Scientist: The target is a pentapeptide repeat-containing protein from an unclassified Symploca, possibly just one domain of it.

Its sequence is: MKLAILQSARLCDAQLQGADIRQADLSGASLLDTNLEGAFIHLADFRKAHHLKQEQIISAHGLARLPDYLNTQ

The starting antibody Fv, numbered sequentially along each chain, is: VH: EVQLVESGGALVQPGRSLRLSCAASGFTFSYFPMHWVRQAPGKGLEWVSGIFASGRITGYADSVKGRFTISRDNAKNSLYLQVNSLRAEDTALYYCVKFLIPFIIDDEVQHEPEYWGQGTLVTVSS VL: DIVMTQFPLSLPVTPGEPASISCRSSQSLEIGDEYDLLDWYLQKPGQSPQLLIYLVSYRESGVPDRFSGSGSGTDFTLKISRVEAEDVGVYYCMQSLETYTFGQGTRLEIK

Predicted structure:
Amino acid sequence: MKLAILQSARLCDAQLQGADIRQADLSGASLLDTNLEGAFIHLADFRKAHHLKQEQIISAHGLARLPDYLNTQ
Amino acid sequence: EVQLVESGGALVQPGRSLRLSCAASGFTFSYFPMHWVRQAPGKGLEWVSGIFASGRITGYADSVKGRFTISRDNAKNSLYLQVNSLRAEDTALYYCVKFLIPFIIDDEVQHEPEYWGQGTLVTVSS
Amino acid sequence: DIVMTQFPLSLPVTPGEPASISCRSSQSLEIGDEYDLLDWYLQKPGQSPQLLIYLVSYRESGVPDRFSGSGSGTDFTLKISRVEAEDVGVYYCMQSLETYTFGQGTRLEIK
């Protein structure tokens, strides 16, 4: 997927299983119930994404940048 | 305490089949991808297969494609590997593995832990 | 397919001396310009493999600081500053960029 397509995207309930979103910019995107299972997410930037849950990232493949609201420390 | 306990390994003749199982406890099994890694006697580690959390997306090493099928039952916290058309080169200790999952928050690397079972031995001999 | 190659395959070491193990990948393991997806494992005699180092240089909990990792791209190194008797075993590198591939292993022995 192209990086610009995902900024501010409404991805609620979107089916992105197995998608290649490496290095994508997800700033402003809404990810409520988005299916990221098996997606390639290496360096995808979720820091300013909305409604992301950690299990969505766990279900994917790759090292991603996550928003502060997922910090448990 | 996290545990991964494999079972189902046996001594079998070439061409036969086995079903390997891994019972998981101590973590939310349904959240995590799971894997099988094998080690032939005196040899190195080889990733065999992986399965994502829902069980719908799977991967296989070329050496086992078409012969092995990975599956999971999240209600039973169990991982499976159906190993068909067994060959002598499939002789190995088969490990159930939850690989480490790293992520970056506040410019700091954090991770979910990695766990390995003790393995179950499959011996293929005529 | 990403091939992982280790050198040396056998490494006899005098206790208290340093050890160095090399791992080379057939493709760059770098993502962006910041991280490489390479991990190091130790398998002690009769045990399951244990993760030592992830993302080239991050030590897992409980791993002594005499273990360190370095490298980038296709060339990686695990160093042990002073080998102890408990460090005996087989060391593997592993890539996780696309599926998973282990190196052949390096057997570390006390001579």

Where does the antibody sit?

Colleague: It covers target loops around E37, H42 and H61, a helix carrying I58, and the A64 to L66 strand. Every structure and effect here is computed, not measured.

Scientist: What comes of heavy-chain G55->L in CDR-H2 with light-chain E98->D in CDR-L3?

Colleague: The modelled interface deteriorates sharply. G55 grazes target E37 and E98 grazes target R22, while neither replacement holds a contact. Such small losses hardly explain the drop.

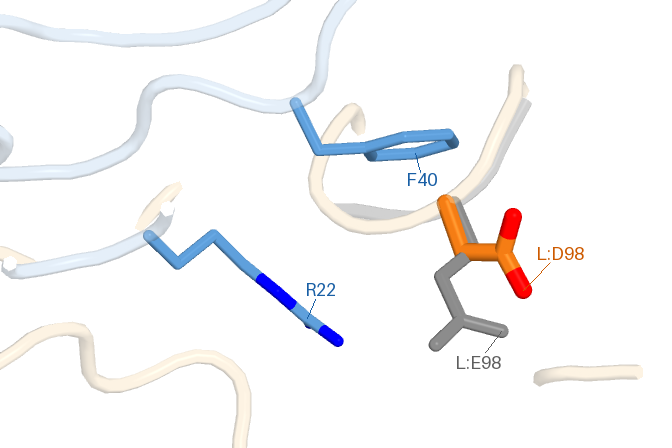
Light-chain E98->D near target R22 and F40, with the old side chain gray, the new one orange and target residues blue. These views use one predicted model apiece and draw its polar contacts as dashes; the text counts only contacts that most of the models share.

Scientist: And heavy-chain D107->H in CDR-H3, with light-chain L97->H and Y100->I in CDR-L3?

Colleague: That underperforms the starting design in silico. Position 97 loses its backbone hydrogen bond to target H42, and isoleucine fails to replace the ring of Y100 against target H61. Either loss could matter. Position 107 only brushes target R47, before and after.

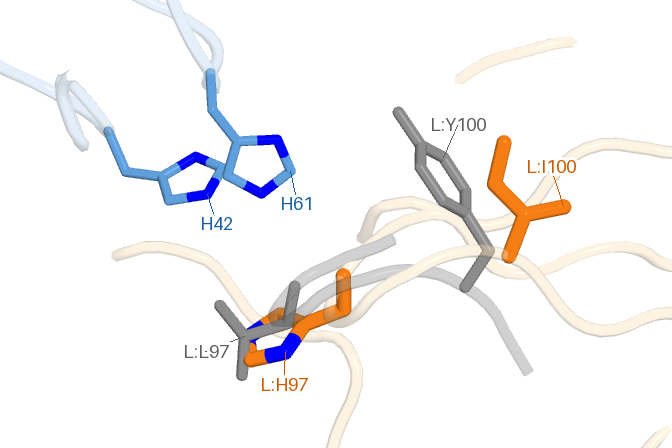
Light-chain L97->H and Y100->I with target H42 and H61.

Scientist: How about heavy-chain S54->R in CDR-H2 with light-chain L97->F?

Colleague: The modelled interface deteriorates. Both positions keep their backbone hydrogen bonds, but arginine merely rests against target E37, where serine's hydroxyl makes a hydrogen bond. A small donor may suit that carboxylate better than a long, positive side chain.

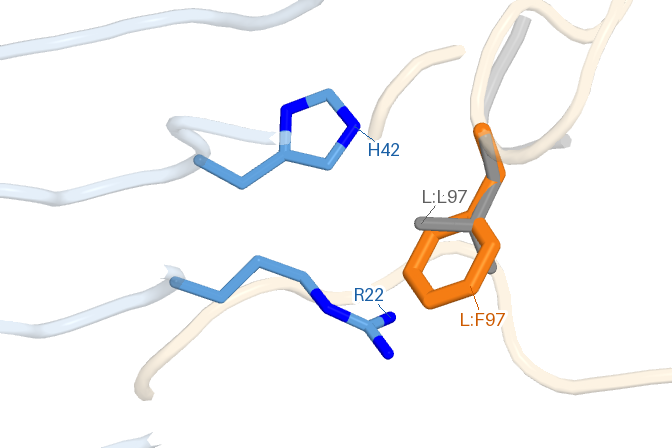
Light-chain L97->F with target R22 and H42.

Scientist: What do light-chain I31->E in CDR-L1 and T99->S in CDR-L3 do?

Colleague: They leave the prediction about level. I31 lies against target H42, L43 and L63. Glutamate keeps only H42 of these, but adds salt bridges to target K2 and R22 and a hydrogen bond to Q23, so polar gains may offset lost hydrophobic packing. Position 99 stays off the target.

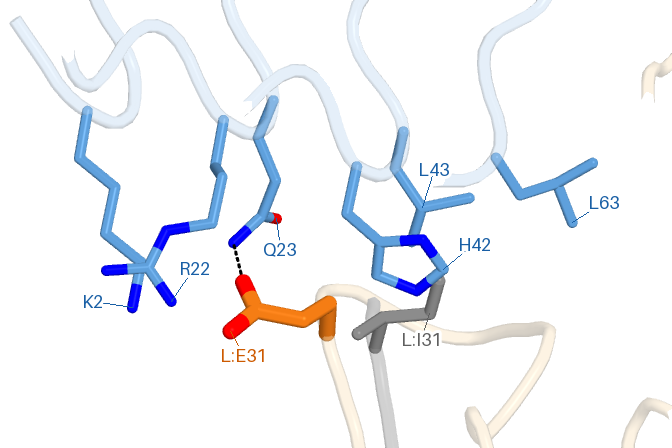
Light-chain I31->E with target K2, R22, Q23, H42, L43 and L63.

Scientist: And heavy-chain F103->Y in CDR-H3 with light-chain I31->V?

Colleague: There is little change in silico. Tyrosine stays against target L66 and turns packing with target Q54 into a hydrogen bond. The shorter valine keeps target H42 and L43 but no longer reaches L63.

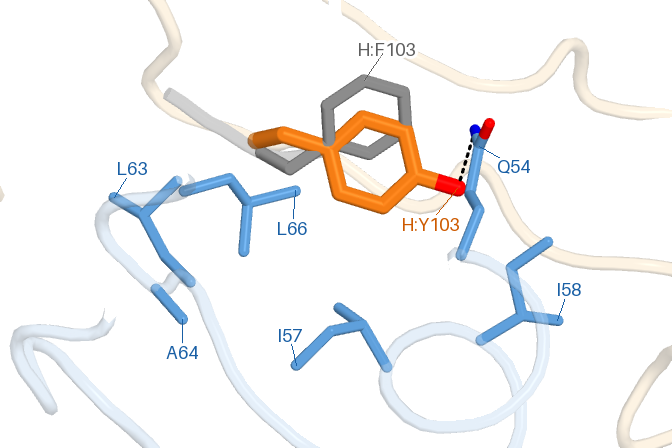
Heavy-chain F103->Y with target residues including Q54 and L66.

Scientist: What about heavy-chain A53->G in CDR-H2 and I105->F in CDR-H3?

Colleague: The modelled interface holds steady. Position 53 bonds to target E37 through its backbone, which glycine preserves, and phenylalanine covers target L66, L70 and N71 as isoleucine does. The starting sequence remains the working design.

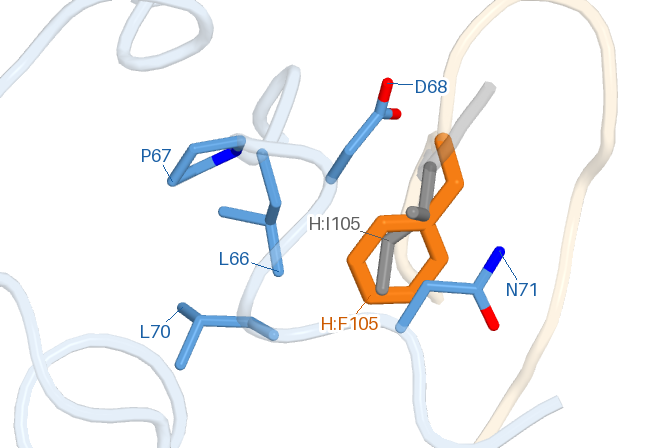
Heavy-chain I105->F with target residues including L66, L70 and N71.

Scientist: How does heavy-chain F52->Y in CDR-H2 fare with light-chain L37->I in CDR-L1?

Colleague: The pair outperforms the start in silico and becomes the working design. Tyrosine keeps a ring against target E37, G38 and S59, though packing with H61 lapses. Isoleucine retains target H42 and adds L63, while heavy-chain F103 gains target I57 and I58. Broader hydrophobic contact may help, but neither mutation can be credited alone.

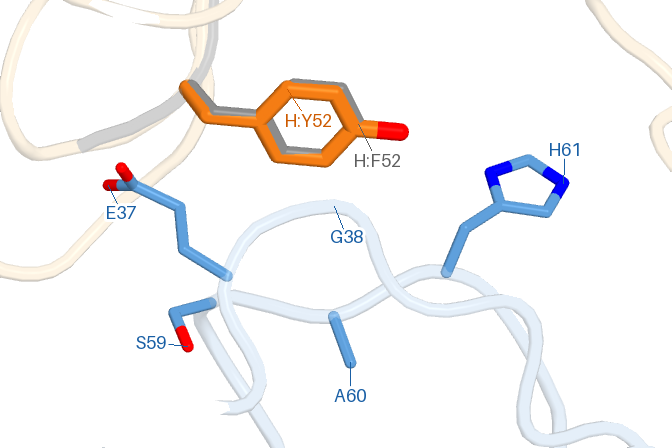
Heavy-chain F52->Y with target E37, G38, S59, A60 and H61.

Scientist: What follows from heavy-chain Y52->N and D106->K with light-chain Y35->M?

Colleague: That trial underperforms the working design badly in silico. Asparagine gives up the ring's packing and scarcely reaches target E37. In CDR-L1, methionine keeps target L63 but loses L43. In CDR-H3, lysine removes a negative charge beside target D68, yet any relief seems outweighed by the lost aromatic contacts.

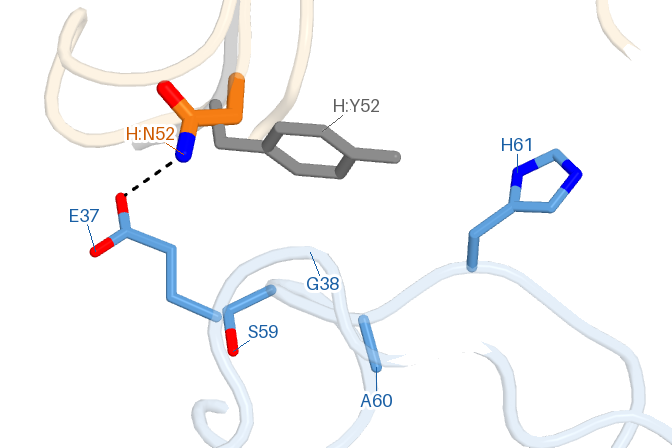
Heavy-chain Y52->N with target E37, G38, S59, A60 and H61.

Scientist: And heavy-chain S54->H with D106->N?

Colleague: The modelled interface deteriorates. Histidine, like arginine earlier, loses the side-chain hydrogen bond to target E37, which again suggests serine fits best. Heavy-chain A53 also loses its backbone bond there. Asparagine removes the like-charge pairing but only skims target D68 and N71.

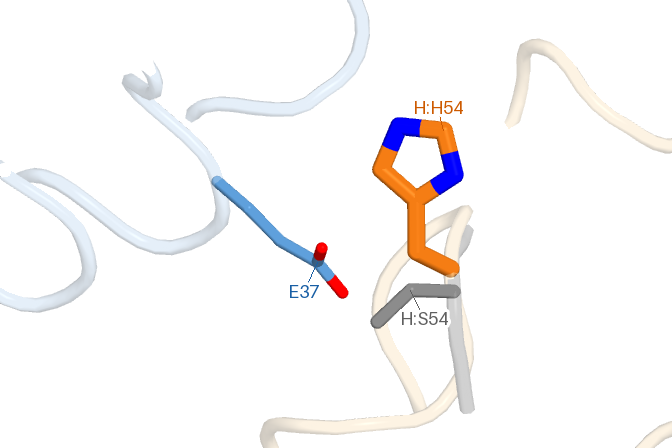
Heavy-chain S54->H with target E37.

Scientist: What happens with heavy-chain Y52->R and I104->F?

Colleague: They underperform by a wide margin in silico. Arginine keeps target E37 and G38, trading S59 for a hydrogen bond to the A60 backbone. In CDR-H3, phenylalanine preserves the backbone pairing with target A64 and L66 and adds packing against L43 and A64. However, light-chain I37 loses target L63, and light-chain L97 loses packing with target H42. Crowding or the missing ring at 52 could be responsible.

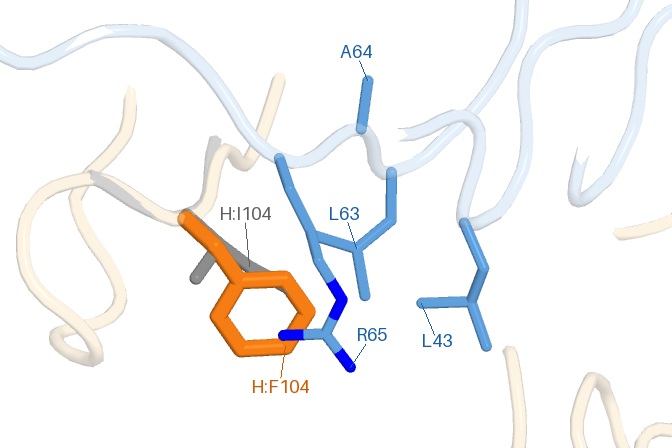
Heavy-chain I104->F with target L43, L63, A64 and R65.

Scientist: How about light-chain L97->T and E98->Y?

Colleague: The modelled interface improves, and both join the working design. Threonine gives up packing against target H42, but keeps the backbone bond there and adds one to target H61. Where glutamate hardly reaches target R22, tyrosine settles against target F40, plausibly a useful aromatic pairing. Nearby, light-chain D33 takes over the salt bridge to target R65 from light-chain E34.

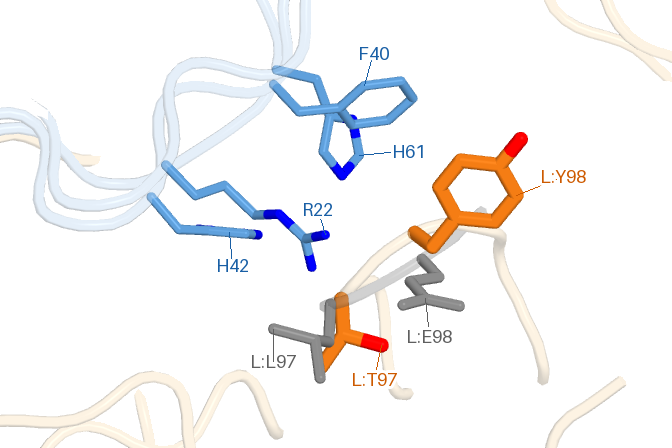
Light-chain L97->T and E98->Y with target R22, F40, H42 and H61.

Scientist: And heavy-chain S30->K and E112->F with light-chain I37->L?

Colleague: This set outperforms the working design in silico and is carried forward. In CDR-H3, E112 hydrogen-bonds to target Q54 and touches I58. Phenylalanine lies against both, and a nonpolar ring may suit that helix face better than a charge. Heavy-chain P33, Y52 and A53 also gain contacts with target S59. Position 30 in CDR-H1 stays off the target, and the restored leucine keeps target H42. Their separate contributions are unresolved.

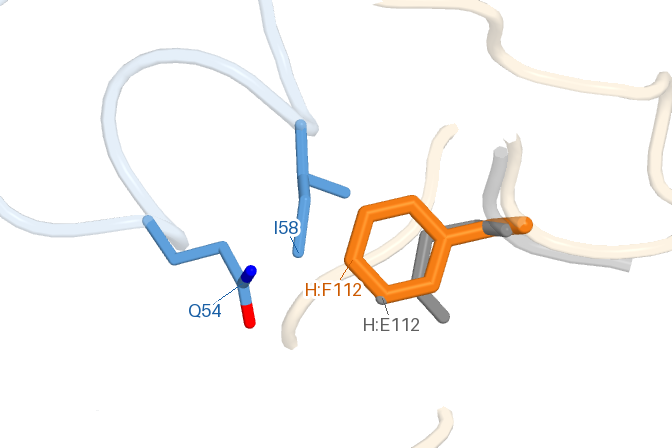
Heavy-chain E112->F with target Q54 and I58.

Scientist: What of heavy-chain G55->R and P102->F with light-chain I31->Q?

Colleague: The modelled interface deteriorates severely. Glutamine gains a hydrogen bond to target R22 but loses L63 and the backbone bond to Q23. Position 102 in CDR-H3 still meets target L63, though its neighbour I101 loses target I58. Position 55 still just grazes target E37. Both trials replacing that glycine fall steeply, so the loop may need its flexibility, but neither isolates it.

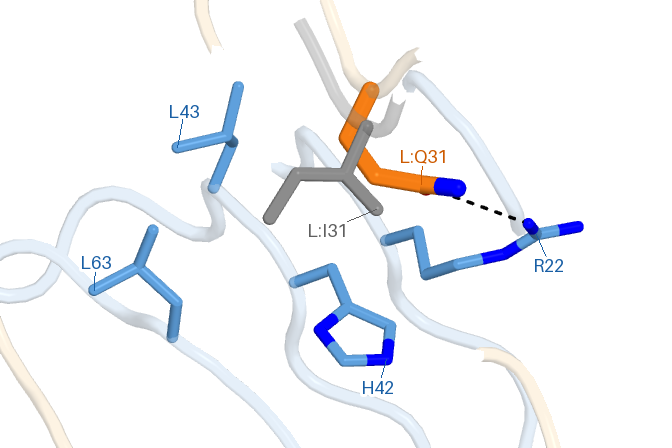
Light-chain I31->Q with target R22, H42, L43 and L63.

Scientist: How do heavy-chain Y31->D and D107->G fare with light-chain S96->A?

Colleague: They underperform in silico. Y31 in CDR-H1 rests on target E55 and I58, whereas aspartate makes only glancing contact and brings a negative charge near E55. Glycine removes the salt bridge D107 now makes with target R65. Alanine keeps the CDR-L3 backbone bond to target H61, so the heavy-chain losses seem the likelier causes.

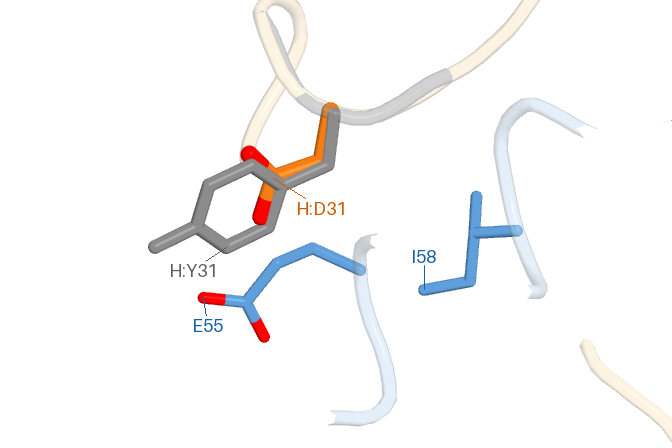
Heavy-chain Y31->D with target E55 and I58.

Scientist: And heavy-chain D106->S with light-chain D36->E?

Colleague: The prediction is essentially unchanged, so neither is kept. Serine replaces the like-charge pairing with a hydrogen bond to target D68, sensible chemistry that brings no evident gain. Position 36 in CDR-L1 has no lasting contact either way.

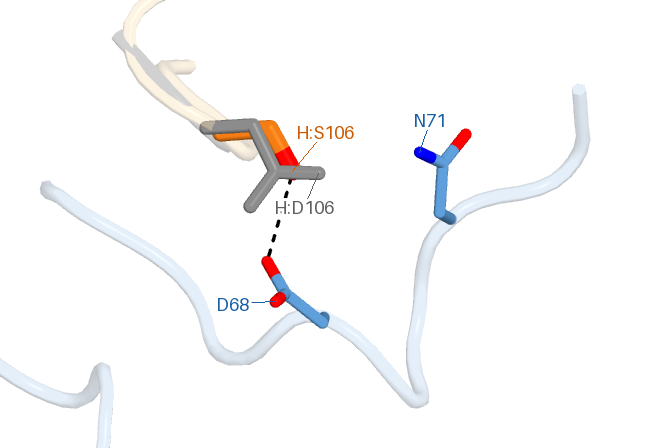
Heavy-chain D106->S with target D68 and N71.

Scientist: Which design comes out best overall?

Colleague: The one carrying heavy-chain S30->K, F52->Y and E112->F with light-chain L97->T and E98->Y. It far outperforms the start in silico, and its interface is predicted with confidence.

Its sequence is: VH: EVQLVESGGALVQPGRSLRLSCAASGFTFKYFPMHWVRQAPGKGLEWVSGIYASGRITGYADSVKGRFTISRDNAKNSLYLQVNSLRAEDTALYYCVKFLIPFIIDDEVQHFPEYWGQGTLVTVSS VL: DIVMTQFPLSLPVTPGEPASISCRSSQSLEIGDEYDLLDWYLQKPGQSPQLLIYLVSYRESGVPDRFSGSGSGTDFTLKISRVEAEDVGVYYCMQSTYTYTFGQGTRLEIK

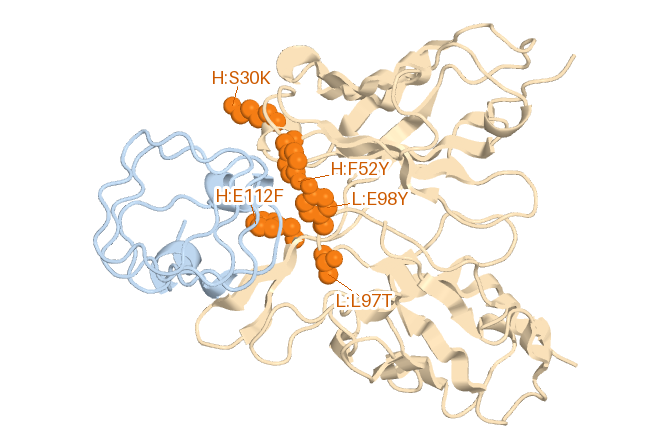
The final complex, with the target pale blue, the binder pale orange and side chains that differ from the start as orange spheres.

Scientist: So what does this target want from a binder?

Colleague: The predictions favor aromatic rings at heavy-chain 31 and 112 around target I58, at heavy-chain 52 beside target E37 and S59, and at light-chain 98 and 100 against target F40 and H61. Heavy-chain I104 pairs with the target strand, light-chain I31 and Y35 cover target L43 and L63, and acidic side chains meet target R65. Near target E37, the preference is for small residues, with serine at heavy-chain 54 and glycine at 55.

Heavy-chain 53, 103 and 105 appear to tolerate modest changes, and light-chain 31 accepts valine or glutamate. Because the mutations come in groups, these preferences are inferences. Still, the predictions argue against enlarging heavy-chain 54, 55, 102 or 104, and against trading interface rings for smaller or charged side chains.